The surface that the binder covered on its target, a bacterial GYD family protein, consisted of one face of a helix, the loop and start of the strand that follow it, and a neighbouring turn. Long charged side chains stood there beside small alanines and glycines, which leave backbone within reach.

Target sequence: MARYVTLIRLTEQGAKGIKKSTGRARAFREAAGKAGVRVEAQYWTTGGYDGLLVVSAADEKNVLRCLTELAAAGNVHTETLQAFDAREFESIVGKRSSSIRPN

Starting binder, an 84-residue minibinder with four helices: SKEKEKKADELIDDLADIIHKANKKDNIDVSKKQLKKNAKANLKEYIKEGLSDEEIAKFFLKGQPKEYKKQMLKRLKKVLKVMN

A model of the two together, with the target as the first chain:
Amino acid sequence: MARYVTLIRLTEQGAKGIKKSTGRARAFREAAGKAGVRVEAQYWTTGGYDGLLVVSAADEKNVLRCLTELAAAGNVHTETLQAFDAREFESIVGKRSSSIRPN
Amino acid sequence: SKEKEKKADELIDDLADIIHKANKKDNIDVSKKQLKKNAKANLKEYIKEGLSDEEIAKFFLKGQPKEYKKQMLKRLKKVLKVMN
Repeated sequence: MARYVTLIRLTEQGAKGIKKSTGRARAFREAAGKAGVRVEAQYWTTGGYDGLLVVSAADEKNVLRCLTELAAAGNVHTETLQAFDAREFESIVGKRSSSIRPN
Repeated sequence: SKEKEKKADELIDDLADIIHKANKKDNIDVSKKQLKKNAKANLKEYIKEGLSDEEIAKFFLKGQPKEYKKQMLKRLKKVLKVMN
């Protein structure tokens, strides 16, 4: 299972049609679900970004395809980070295997 | 209720079968189990957002192959009747 955080900035087109933004997000959620990509969280944000997605899939190529199609629609620019929850991160760096510490 | 949840789960399973067939036409290889989980999660989210059945159907069917939309809609209406 691979997980990603996608940071979103509106294009000029996306900003002009901002009232359609929630509908576009729901359409993306459905297209993603069909393609085996789960949208775990979605927010509209303030500051340097306009939104955030958290997505996951068993096959990361499906995530790339969905995000490419999202960008191709022309309403958003995306920046994508691979993300790990605590259990996933522990599997990478390991848990403590020794509990004894000299004082 | 547990009885409503069991019926909804059976109807979503039928819906996932149809989505799985439609995906094969589009050469998309995603397991029925994953499609069912995603459909259930999406429907719950739309209901929580307060979308009408018509709005949910619009989003759910968008991008689906034309020849499957009618049977998907019929099944979706049954699911929404139970989940609401």

All structures here were modelled, so every effect on binding is a prediction and none was measured. Each mutant was built on and compared with the best design so far, called the reference. Initially this was the starting binder, which the modelling could not place reliably on the target. Substitutions always refer to the binder.

N23W+Y46P+F59Q+Q64I changed a residue in each of the first three helices and one in a loop, none with known contacts. As far as binding went, the set was predicted to be detrimental. Its placement remained uncertain. Proline tends to break helices, but the four effects could not be separated.

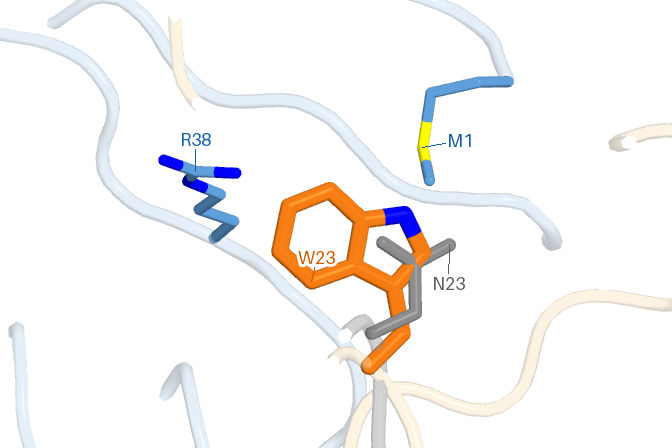
N23W near target Met1 and Arg38, with the earlier binder overlaid on the mutant's pose; in close-ups the old side chain is gray, the new one orange and target residues blue. Each close-up shows one of several predicted models, with close polar atoms joined by dashes; only those that persist from model to model count as bonds in the text.

E45K reversed a charge in helix 2, where Glu45 had no established partner. With it, the binder was expected to hold the target less firmly. No dependable pose emerged to explain why.

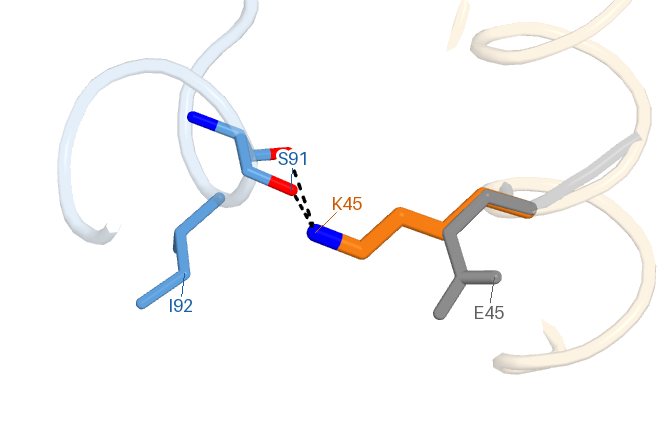
E45K near target Ser91 and Ile92, with the earlier binder overlaid.

L51V shortened a loop leucine whose contacts were likewise unknown. Against the reference, the predicted advantage went to the reference. The valine could not be located on the target either.

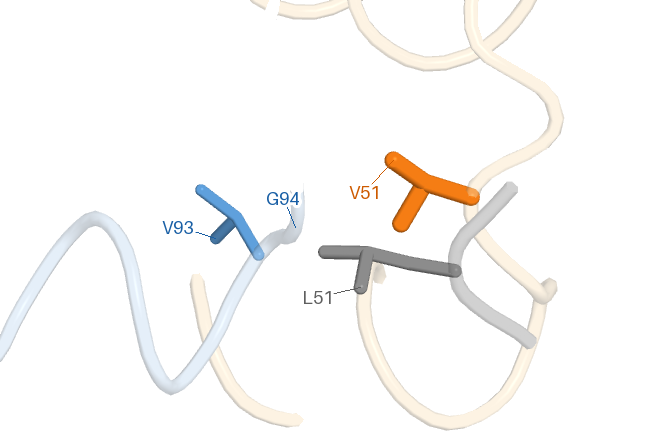
L51V near target Val93 and Gly94, with the earlier binder overlaid.

L35F+E49K put an aromatic ring and a positive charge into helix 2, replacing residues with no assigned contacts. The pair was computed to be detrimental to binding. With the docking still unsettled, neither substitution could be singled out.

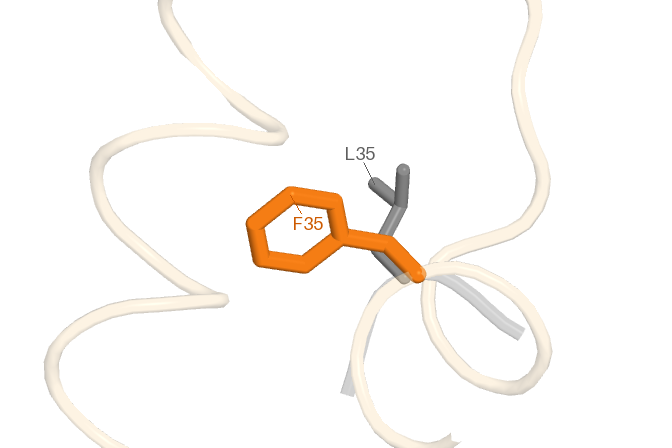
L35F with the earlier binder overlaid and no target residue close enough to draw.

K4R+F60K+Q71E+R75E altered helices 1, 3 and 4, again without known partners. The modelled binder held the target less firmly and found no clear position. Replacing Phe60 with lysine might have cost hydrophobic packing, though three other changes came with it.

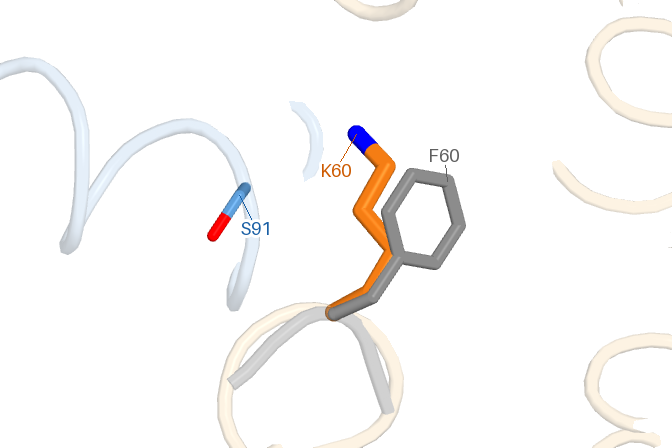
F60K near target Ser91, with the earlier binder overlaid.

V30H exchanged a loop valine, its surroundings undefined, for a larger and more polar ring. The computed comparison favored the reference. There were no trustworthy contacts to interpret.

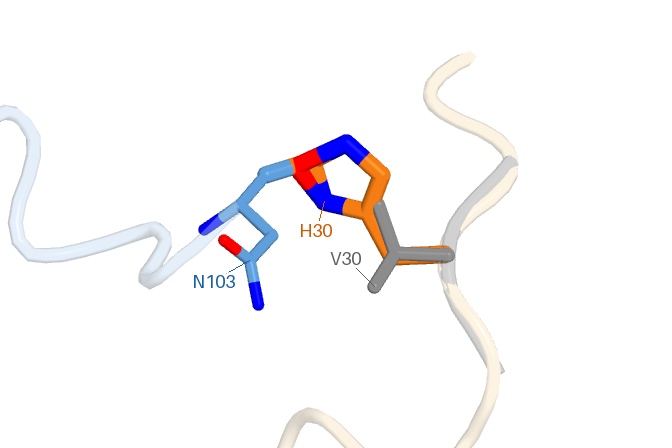
V30H near target Asn103, with the earlier binder overlaid.

N23D+I28D placed acids in helix 1 and the following loop, where neither old residue had a known contact. For binding, this was predicted to be detrimental. The complex stayed poorly defined, leaving the cause open.

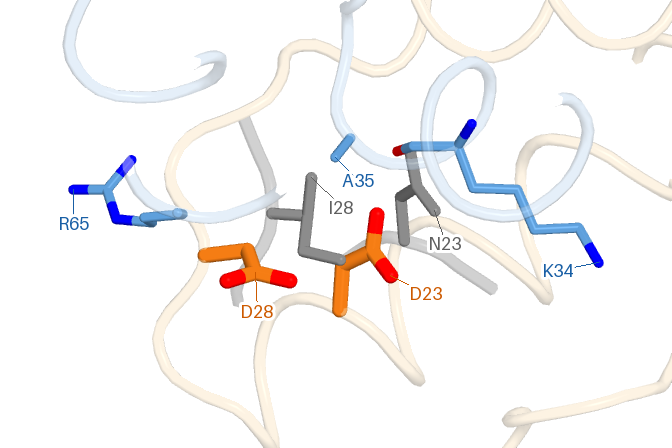
N23D+I28D with target Lys34, Ala35 and Arg65.

Q34L+N42Y+E49Q+K62F removed two charges and added hydrophobic bulk at positions with no settled partners. The mutant was expected to grip less firmly. The extra nonpolar surface produced no convincing pose.

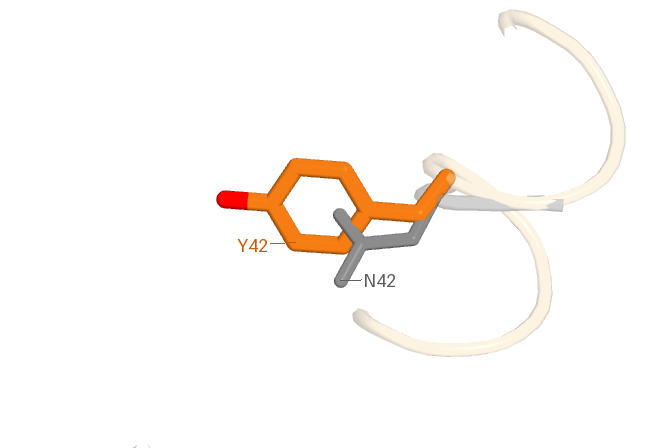
N42Y with the earlier binder overlaid and no target residue close enough to draw.

Y46F+F60A took the hydroxyl from Tyr46 and the ring from Phe60, whose contacts were undetermined. The predicted advantage lay with the reference. The mutant also lacked a reliable placement, so neither loss could be assessed.

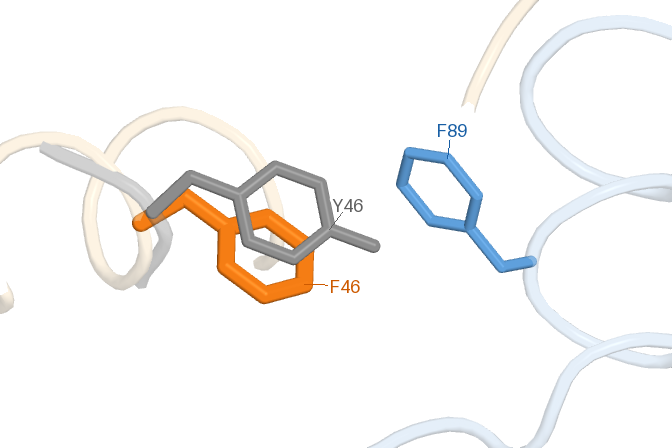
Y46F near target Phe89, with the earlier binder overlaid.

Y46L replaced the same tyrosine, this time alone, with an aliphatic side chain. Its computed effect on binding was detrimental, and no firm pose appeared. Every replacement of Tyr46 so far had been in a losing mutant, although comparisons between uncertain complexes are weak evidence.

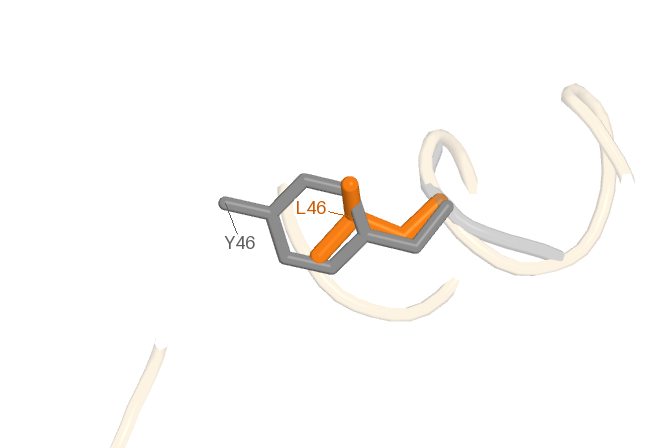
Y46L with the earlier binder overlaid and no target residue close enough to draw.

F59L+F60W changed adjacent phenylalanines in helix 3, neither with established contacts, making one smaller and the other larger. With this pair, the binder was predicted to hold the target far more firmly, and it became the reference. The complex was now well defined. Leu59 rested against target Arg26, Ala27 and Glu30, while Trp60 lay against target Glu30 and Lys34 and hydrogen-bonded to that lysine through its own backbone. Charged side chains have nonpolar stems, and the pair probably fitted those stems well. Neither substitution was tested alone, so they shared the credit.

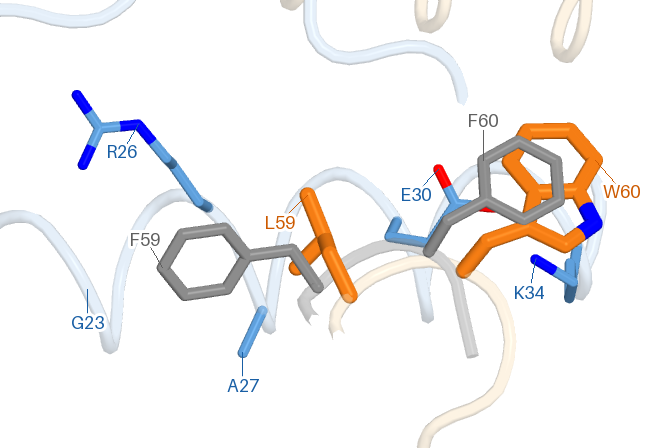
F59L+F60W with target Gly23, Arg26, Ala27, Glu30 and Lys34.

K48R kept the positive charge of a helix 2 lysine that made no lasting contact with the target. The predicted result was about a tie, and the reference was retained. Arginine found no steady partner either, which probably explained the indifference.

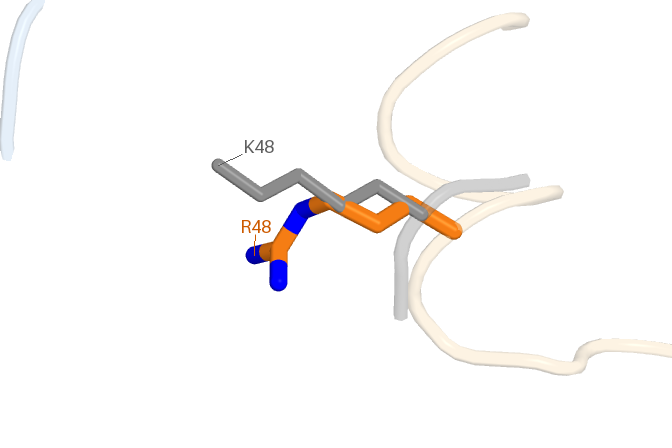
K48R, with no target residue close enough to draw.

V30F enlarged the loop valine, which in the reference sat against target Ala35 and Gly36. As far as binding went, it was predicted to be strongly detrimental. The well-defined pose disappeared. Alanine and glycine let a partner approach the backbone closely, so there was probably little room for a ring. The earlier loss with histidine was consistent with this, though much less informative.

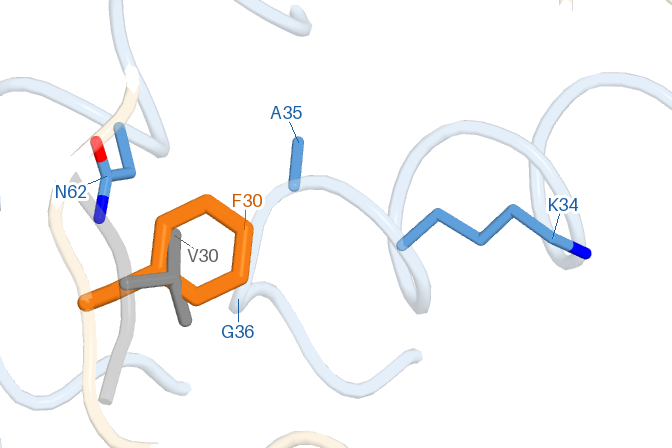
V30F with target Lys34, Ala35, Gly36 and Asn62.

L35V shortened a helix 2 leucine that packed against target Lys34. The modelled binder held the target far less firmly. Valine only grazed the lysine, and other contacts shifted. Binder Ile28 gained packing with target Ala35 and binder Tyr46 with target Arg26, but the tyrosine lost its packing with target Arg29 and its hydrogen bond to the backbone of target Glu30. Leucine's reach and shape apparently helped seat the whole helix, and valine is also less comfortable in helices.

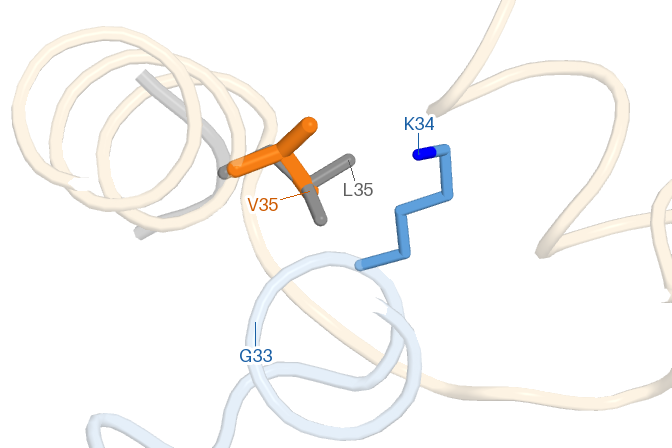
L35V with target Gly33 and Lys34.

N38I replaced a helix 2 asparagine that hydrogen-bonded to the backbone of target Gly33 and packed against that glycine and target Arg38. The reference had a large predicted advantage. The mutant could no longer be placed reliably. Isoleucine is similar in size but has no side-chain hydrogen-bonding group, so it probably left the exposed backbone without a partner.

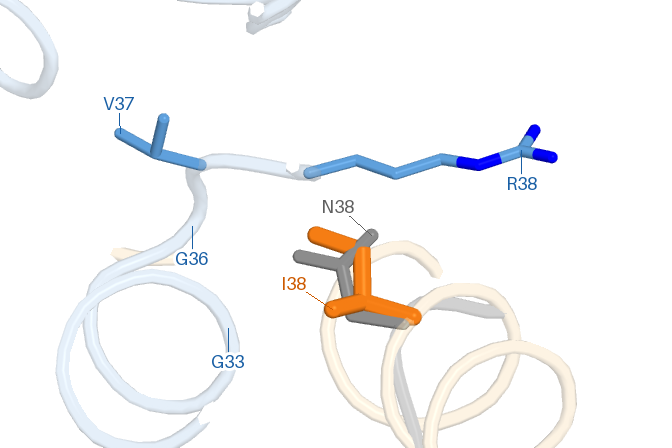
N38I, overlaid on the earlier design's pose, with target Gly33, Gly36, Val37 and Arg38.

K25V+I28K+Q34E+L51V changed four binder residues with different roles. Lys25 had no steady contact, Ile28 brushed target Ala35 and Arg65, Gln34 brushed target Met1, Gly36 and Ala58, and Leu51 packed against target Arg26. The set was computed to be beneficial to binding, and all four were carried into the new reference. Val25 and Lys28 made no lasting contacts, and Val51 kept the packing with Arg26. Binder Glu34 now lay against target Gly36 and hydrogen-bonded to the backbone of target Ala58. That bond was a plausible source of the gain, but it was never isolated. L51V had lost on its own in the starting binder, so either its effect depended on context or its companions outweighed it.

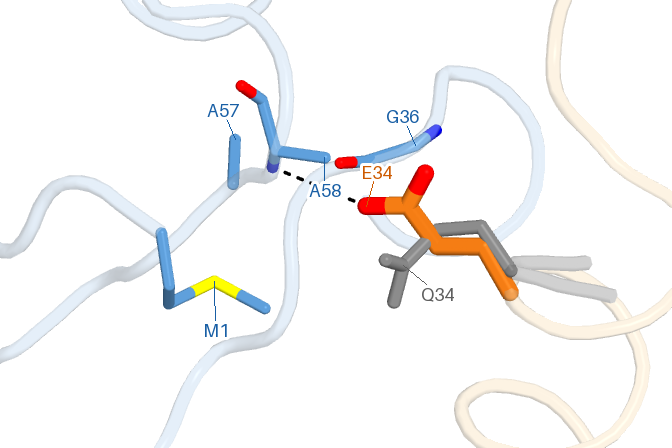
Q34E with target Met1, Gly36, Ala57 and Ala58.

K37E reversed the charge of a helix 2 lysine that sat close to the positively charged target Arg38. With it, the binder was predicted to hold the target more firmly, and the mutant became the reference. Glu37 formed no steady contact, and binder Glu34 lost its packing with target Gly36. The gain therefore most likely came from relieving repulsion, which can help even when no salt bridge forms.

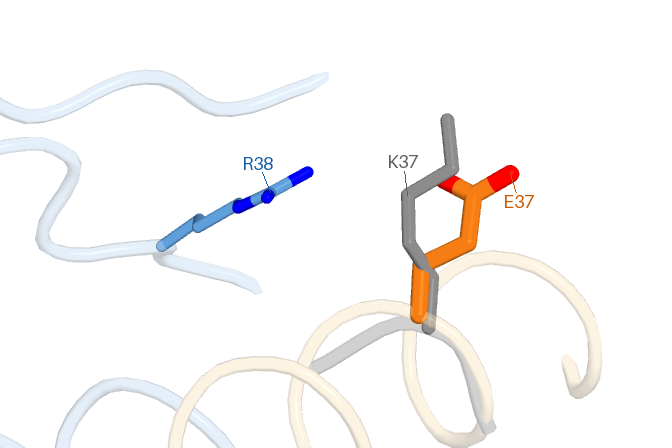
K37E with target Arg38.

K62N removed the charge from a loop lysine with no persistent target contact. In predicted binding, mutant and reference were roughly level, and the lysine stayed. Asparagine did not engage the target either, suggesting that this position mattered little to the interface.

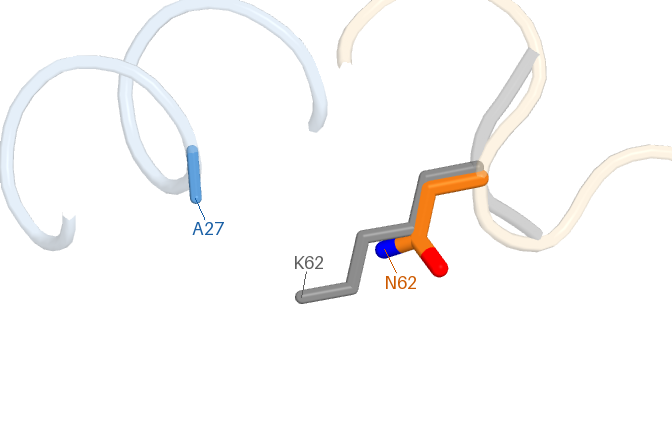
K62N with target Ala27.

Y46L+E49D shortened two helix 2 residues. Tyr46 had packed against target Arg26, Arg29 and Glu30 and hydrogen-bonded to both the side chain and the backbone of that glutamate, while Glu49 had formed a salt bridge with target Arg26. The pair was predicted to be strongly detrimental to binding. Asp49 kept the salt bridge, but Leu46 retained only the packing with Arg26 and Glu30. Target Glu30 picked up packing from binder Asn42 and a hydrogen bond from binder Trp60, evidently too little to compensate. Losing the tyrosine's ring and hydroxyl was the likelier cause, in line with Y46L alone in the starting binder, though a cost from E49D could not be excluded.

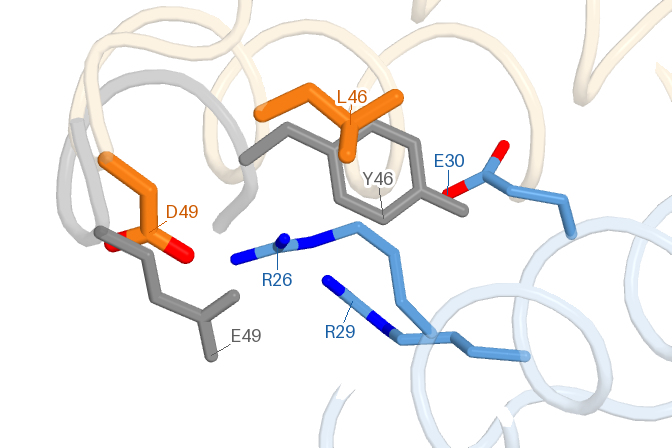
Y46L+E49D with target Arg26, Arg29 and Glu30.

The best design overall was thus the reference carrying K25V+I28K+Q34E+K37E+L51V+F59L+F60W. It had a well-defined modelled interface and was predicted to bind far better than the starting binder.

Final binder sequence: SKEKEKKADELIDDLADIIHKANKVDNKDVSKKELKENAKANLKEYIKEGVSDEEIAKLWLKGQPKEYKKQMLKRLKKVLKVMN

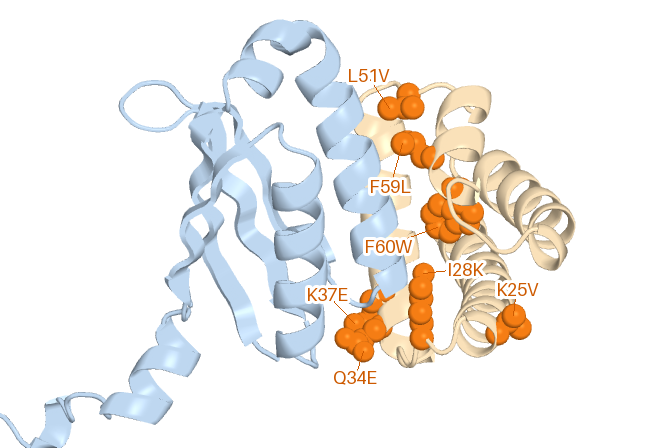
The final complex, with the target pale blue, the binder pale orange and side chains that differ from the start as orange spheres.

The predictions favored a binder that covered the stems of the target's charged helix residues with hydrophobic side chains. Binder Leu59 and Trp60 together spanned target Arg26, Ala27, Glu30 and Lys34. That lysine was also surrounded by binder Ile19, Leu35 and Gln64, with leucine much preferred to valine at position 35. Binder Val30 suited the close approach to target Ala35 and Gly36, and Val51 rested against target Arg26.

They also favored polar partners for the target's exposed backbone. Binder Asn38 bonded to target Gly33, and binder Tyr46 combined broad packing with hydrogen bonds to target Glu30. Binder Asn23, Glu34 and Asn42 reached the backbone of target Lys34, Ala58 and Arg29 respectively, although their individual worth was not established. Acids suited the neighbourhood of the target's arginines, with binder Glu49 pairing with Arg26, Glu45 lying against Arg29 and Glu37 replacing a like charge near Arg38.

The changes to avoid, by these predictions, were a bulky ring at binder position 30, a shortened side chain at 35, a positive charge at 37, a nonpolar replacement for Asn38 and probably any loss of Tyr46. The substitutions tried alone at positions 48 and 62, which had no steady target contacts, made little predicted difference.